# Minibinder trials against a Bacillus DUF1433 protein

Target, a DUF1433 domain-containing protein from Bacillus: MKLESDKKERVKDKEQFLVIEAREHMEQYIKEGYKSIEQIDFSSEYDIDPTGGVEVRGYLNNDRDKKFSGIYDPTNKKIGVALVDAKEK

Starting binder: RNIRVDLSPEAKEKVRRFYEAFGREKFEKIIKLVKEEEDDDGVSIEKLDALADELQEKNPGIDLSRKDAVYVLKVLAKLIRVLSIDEIEELLQ

Structure prediction before any mutation:
Amino acid sequence: MKLESDKKERVKDKEQFLVIEAREHMEQYIKEGYKSIEQIDFSSEYDIDPTGGVEVRGYLNNDRDKKFSGIYDPTNKKIGVALVDAKEK
Amino acid sequence: RNIRVDLSPEAKEKVRRFYEAFGREKFEKIIKLVKEEEDDDGVSIEKLDALADELQEKNPGIDLSRKDAVYVLKVLAKLIRVLSIDEIEELLQ
């Protein structure tokens, strides 16, 4: 049987998979719903709640004053709530 | 600020069930507790988890899972950054 560190790595890999999925959906959500989005930069920080909901954050168009955040719902594969500092289409 | 808030139907329903489970008076108090835990980066998931435990302990028999309570508190922590309580209630209509 593998070491305790191998189990920790598998849990971390699964978590990173979920975070990548959340970021992909968030990016699609922002590009589809907002005007003049040329670049989306994600902060490395995230959290995952007990339902699996993933909060992601970042900045738009290389502008640290243009922030976004959202919570990805992996059960329904959609963004549950989003705050995006950009003009809606 | 003119930041638009968007809530999925599923998230809205969970927040609405939370509101109905506690009622307006308790909902307003819960919002104040979330605001008190807010820092520059929002509210940590650890603090929201602890608040969910407290709410369930003080309200036994409530028809709301602990997991959903944590999720809703996390959603509310985001909404309160841009919306008043009255605006949140309108959003749930």

All structures and effects on binding described here come from computational prediction, not laboratory measurement.

## Trial 1: L7S

Predicted direction of binding with L7S: sharply downward. Binder position 7, on the strand, touches target V81 with either side chain, but serine probably buries less of that nonpolar surface. Binder K74 also loses its salt bridge to target D47. The starting binder remains the working design.

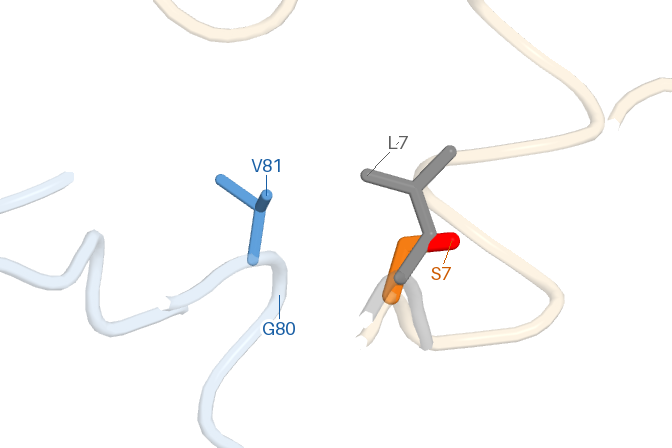
L7S beside target G80 and V81, with the old side chain gray, the new one orange and target residues blue. Only one of the repeated predictions is pictured each time, with dashes for its possible hydrogen bonds; a bond that most other predictions lack is treated as absent in the text.

## Trial 2: V5T, D6S, V75G

The V5T, D6S, V75G variant is expected to bind far more weakly than the working design. It cannot be placed reliably and is dropped. Binder V5 and V75 normally rest on target L83 and V81, and glycine may also destabilize helix 4, but the individual effects are unresolved.

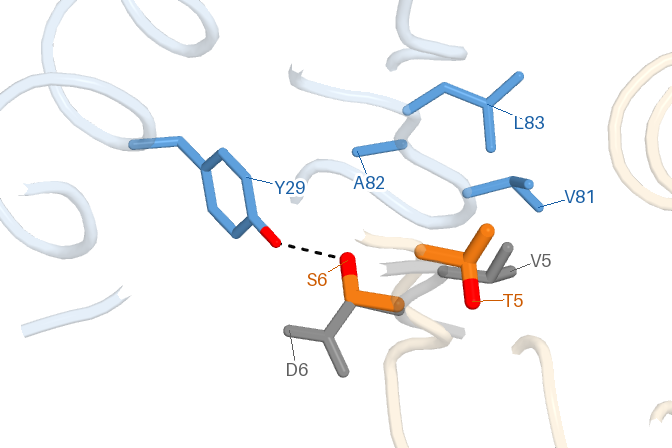
D6S and V5T with target Y29, V81, A82 and L83.

## Trial 3: K74S

The computed binding change for K74S is essentially none. On binder helix 4, lysine forms salt bridges with target D47 and D49 and a hydrogen bond to the target G53 backbone. Serine only grazes target D49 and I71. Perhaps those bonds barely repay the cost of shedding water. Lysine stays.

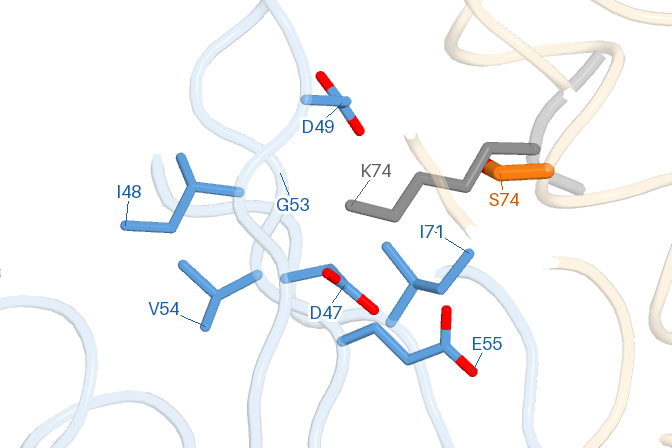
K74S with target D47, D49, G53, E55 and I71.

## Trial 4: I3K, A11F, I45V

Grafting I3K, A11F and I45V onto the working design loosens its predicted grip. On helix 1, binder F11 gains target I71, D73 and V81, but binder K3 leaves target L83 and D85, and binder V45 loses target D49. The losses may outweigh the added packing. None is kept.

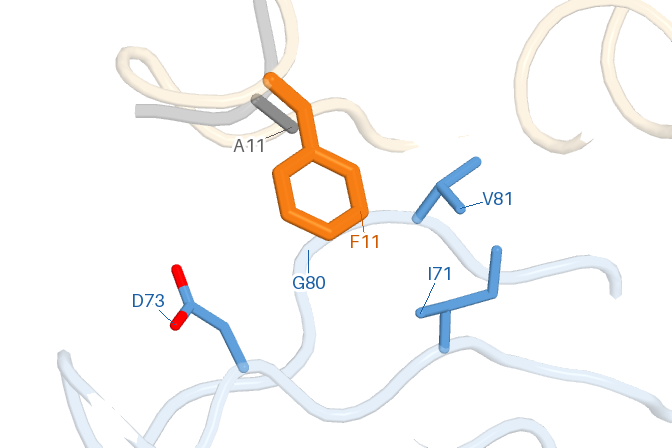
A11F with target I71, D73, G80 and V81.

## Trial 5: E10P

With E10P, predicted binding moves downward. Proline in binder helix 1 still touches target N76 but gives up glutamate's packing and salt bridge with target K78. The missing charge pair is a plausible cause, and glutamate stays.

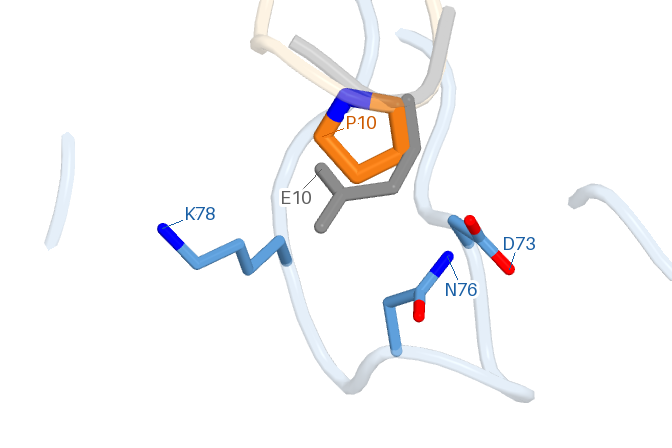
E10P with target D73, N76 and K78.

## Trial 6: A11G, K74R, V82M

The A11G, K74R, V82M variant is expected to bind much more weakly. No dependable complex emerges, so it is discarded. Glycine removes the binder methyl group lying on target G80 and may loosen helix 1, though either helix 4 replacement could contribute.

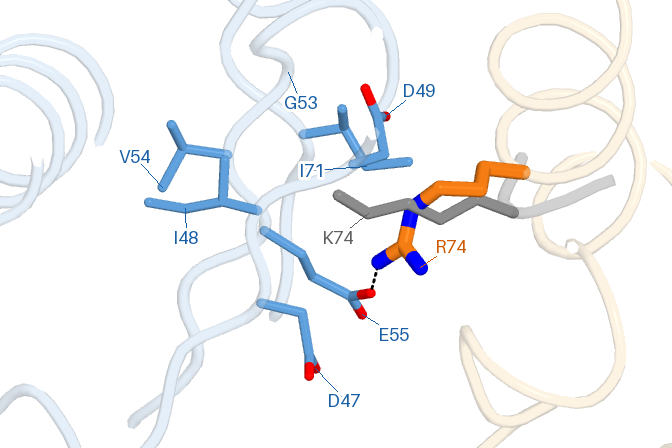
K74R with target D47, D49, G53, E55 and I71.

## Trial 7: K78P

The computed binding change for K78P is a large decrease. Binder K78 forms a salt bridge with target E55 and a hydrogen bond with target S69, whereas the variant's placement is uncertain. Proline can supply neither side-chain bond and probably distorts helix 4. It is dropped.

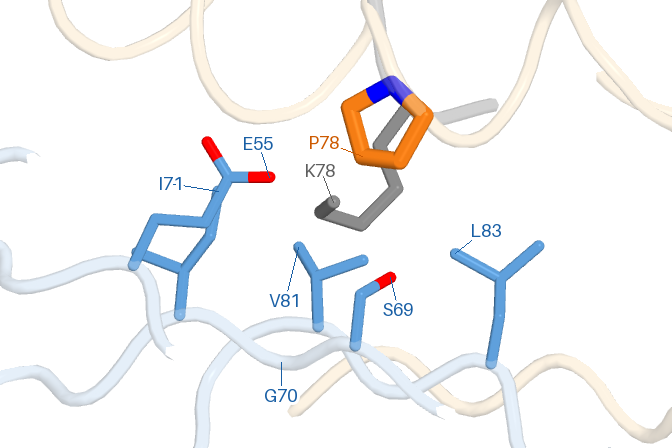
Binder K78P with target E55, S69, I71 and L83.

## Trial 8: D6F

Grafting D6F onto the working design greatly improves its predicted grip. Binder position 6 trades a hydrogen bond to target Y29 for packing against target Y29, I79 and A82, while keeping its backbone bond to A82. This largely nonpolar patch likely suits a ring better than a charged carboxylate. Binder R4 and D41 also gain hydrogen bonds through their backbones, to target V84 and R57 respectively. D6F enters the working design.

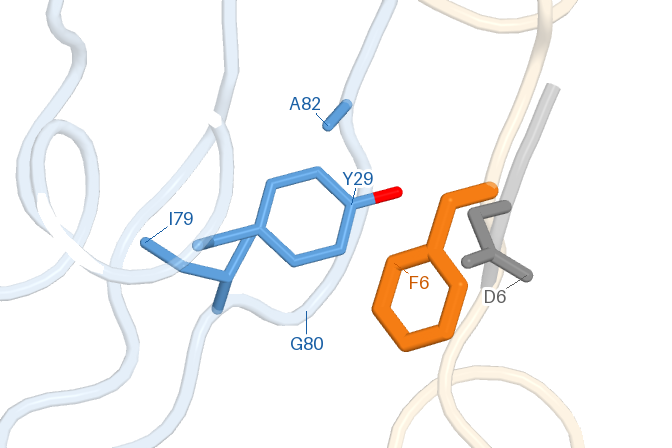
D6F with target Y29, I79, G80 and A82.

## Trial 9: R4N, L7I, K78Q

Predicted direction of binding with R4N, L7I and K78Q: upward. Binder N4 exchanges a salt bridge with target E88 for a hydrogen bond to the target A86 backbone. Binder Q78 hydrogen-bonds to target E55 and S69, while binder I7 only brushes target G80 and V81. Neutral amides may be easier to bury than charges, but no replacement is tested alone. All three carry forward.

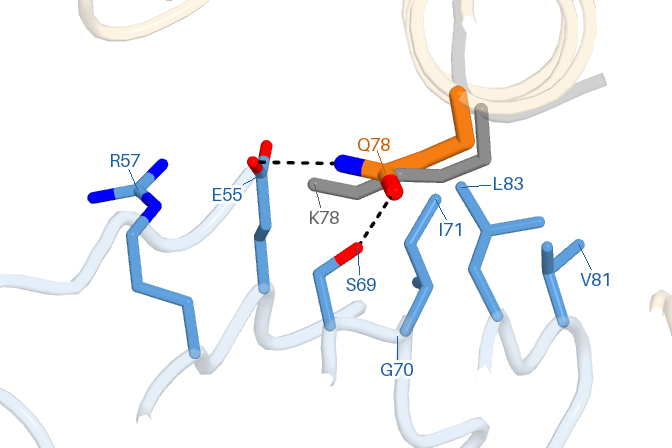
Binder K78Q with target E55, S69, I71 and V81.

## Trial 10: I3V, K67P, Q78R

The I3V, K67P, Q78R variant is expected to bind on par with the working design. Binder R78 forms a salt bridge with target E55 but loses the bond to target S69 and approaches the positive target R57, effects that may cancel. Binder V3 and P67 retain most of the earlier packing. Nothing is adopted.

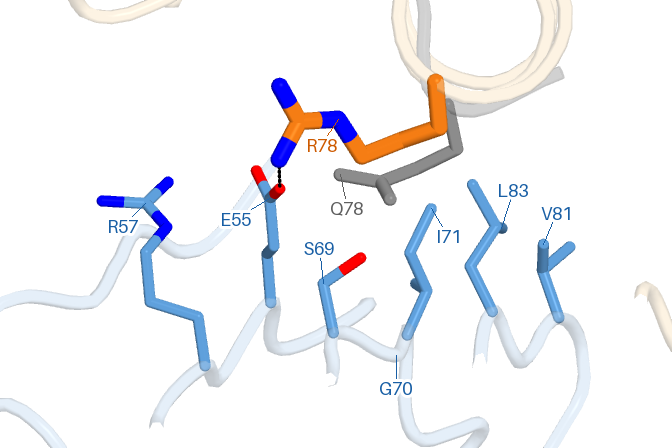
Q78R with target E55, R57, S69 and I71.

## Trial 11: N4M, F6V, S8T

The computed binding change for N4M, F6V and S8T is a steep decrease. Binder M4 loses the hydrogen bonds to target V84 and A86, and binder V6 no longer reaches target I79. Although binder T8 still bonds to target G80, the strand seems less well anchored. The set is dropped.

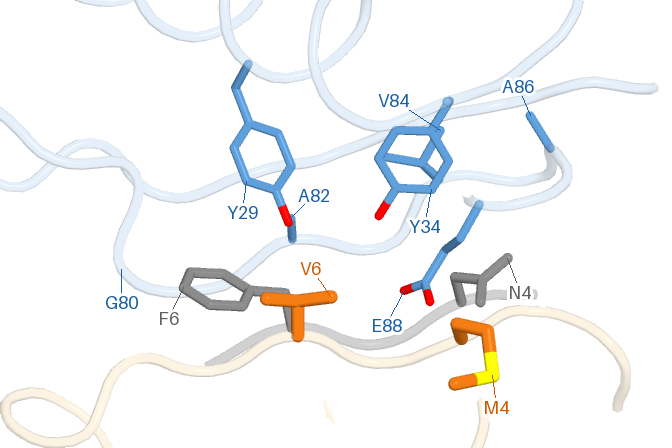
F6V and N4M with target Y29, Y34, V84, A86 and E88.

## Trial 12: I3A, I7E, K67R

Adding I3A, I7E and K67R greatly loosens the working design's predicted grip. With no trustworthy bound arrangement, the cause is uncertain. Alanine trims a binder side chain lying along target L83, V84 and D85, and glutamate would bring charge near the nonpolar target V81. None is retained.

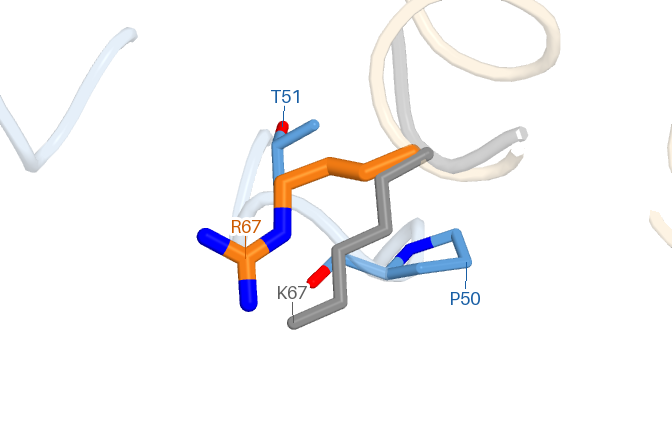
K67R laid onto the earlier design's pose, with target P50 and T51.

## Trial 13: F6N, I31V, I45L

With F6N, I31V and I45L, predicted binding stays about level. Binder N6 replaces ring packing with hydrogen bonds to target Y29, Y34 and E88, suggesting that a neutral polar group can also serve here. Binder position 31 has no lasting target contact, and position 45 keeps its partners. The working design stands.

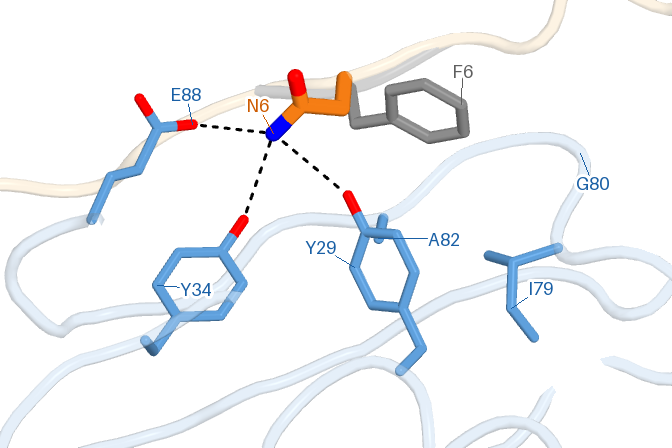
F6N with target Y29, Y34, I79 and E88.

## Trial 14: E36K, I45L, K67A

The E36K, I45L, K67A variant is expected to bind more strongly than the working design. The contacts do not explain why. Binder L45, on helix 3, still meets target D47 and D49, and binder A67 still meets target P50. Binder position 36, on helix 2, makes no consistent contact before or after. All three carry forward.

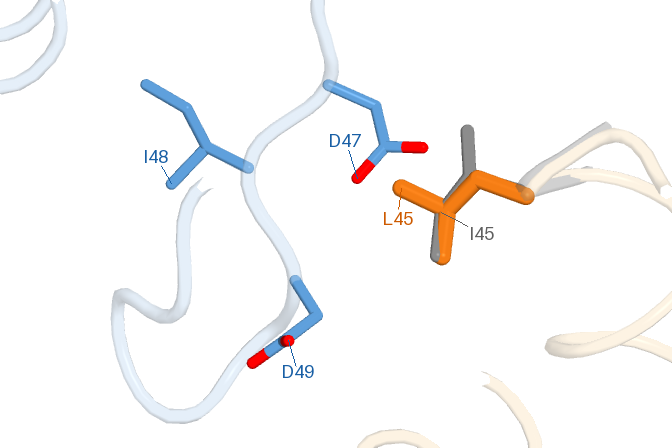
I45L with target D47, I48 and D49.

## Trial 15: N4S, F6L, D49E

The computed binding change for binder N4S, F6L and D49E is negligible. Serine keeps the backbone pairing with target V84 and hydrogen-bonds to target Y34 and E88. Leucine covers target Y29, I79 and A82, apparently standing in for the ring. Binder position 49 still only skims target P50. The set is not adopted.

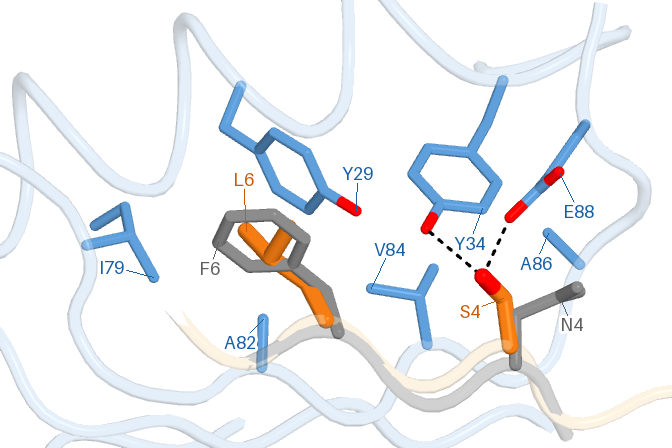
N4S and F6L with target Y29, Y34, I79, V84 and E88.

## Trial 16: F6A, E10K, A11L

Grafting F6A, E10K and A11L onto the working design sharply weakens its predicted grip. Binder A6 loses target Y29 and I79, and the charge reversal at binder position 10 removes the salt bridge to target K78. Both losses plausibly matter, while binder L11 still contacts target G80. None is kept.

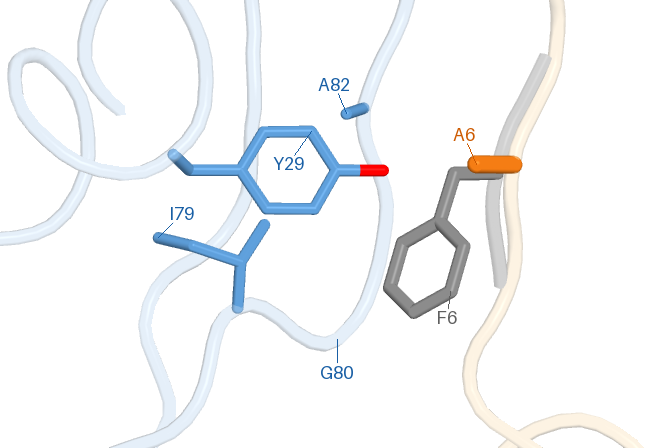
F6A with target Y29, I79, G80 and A82.

## What the target wants from a binder

The best design overall carries R4N, D6F, L7I, E36K, I45L, K67A and K78Q. It has a confidently modelled interface and is predicted to bind far better than the start.

Final binder: RNINVFISPEAKEKVRRFYEAFGREKFEKIIKLVKKEEDDDGVSLEKLDALADELQEKNPGIDLSRADAVYVLKVLAQLIRVLSIDEIEELLQ

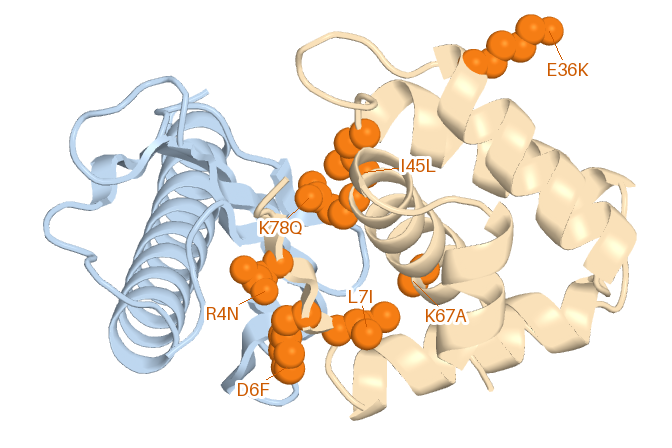
The final complex, with the target pale blue, the binder pale orange and side chains that differ from the start as orange spheres.

The predictions favor backbone pairing of binder positions 4, 6 and 8 with target V84, A82 and G80. Phenylalanine in place of aspartate at binder position 6 gives the clearest gain, with leucine and asparagine tolerated in combinations. Elsewhere on the binder, they favor a nonpolar residue at 7 and glutamate at 10, facing target K78. Combined replacements also support asparagine or serine at 4 and glutamine at 78.

Binder V5, V75 and V82 supply nonpolar cover for target V81 and L83, while the salt bridges of binder K74 appear dispensable.

The predictions argue against serine at binder position 7 and proline at 10 or 78. Alanine or valine at 6, glutamate at 7 and glycine at 11 or 75 also look risky, though each appears only alongside other replacements.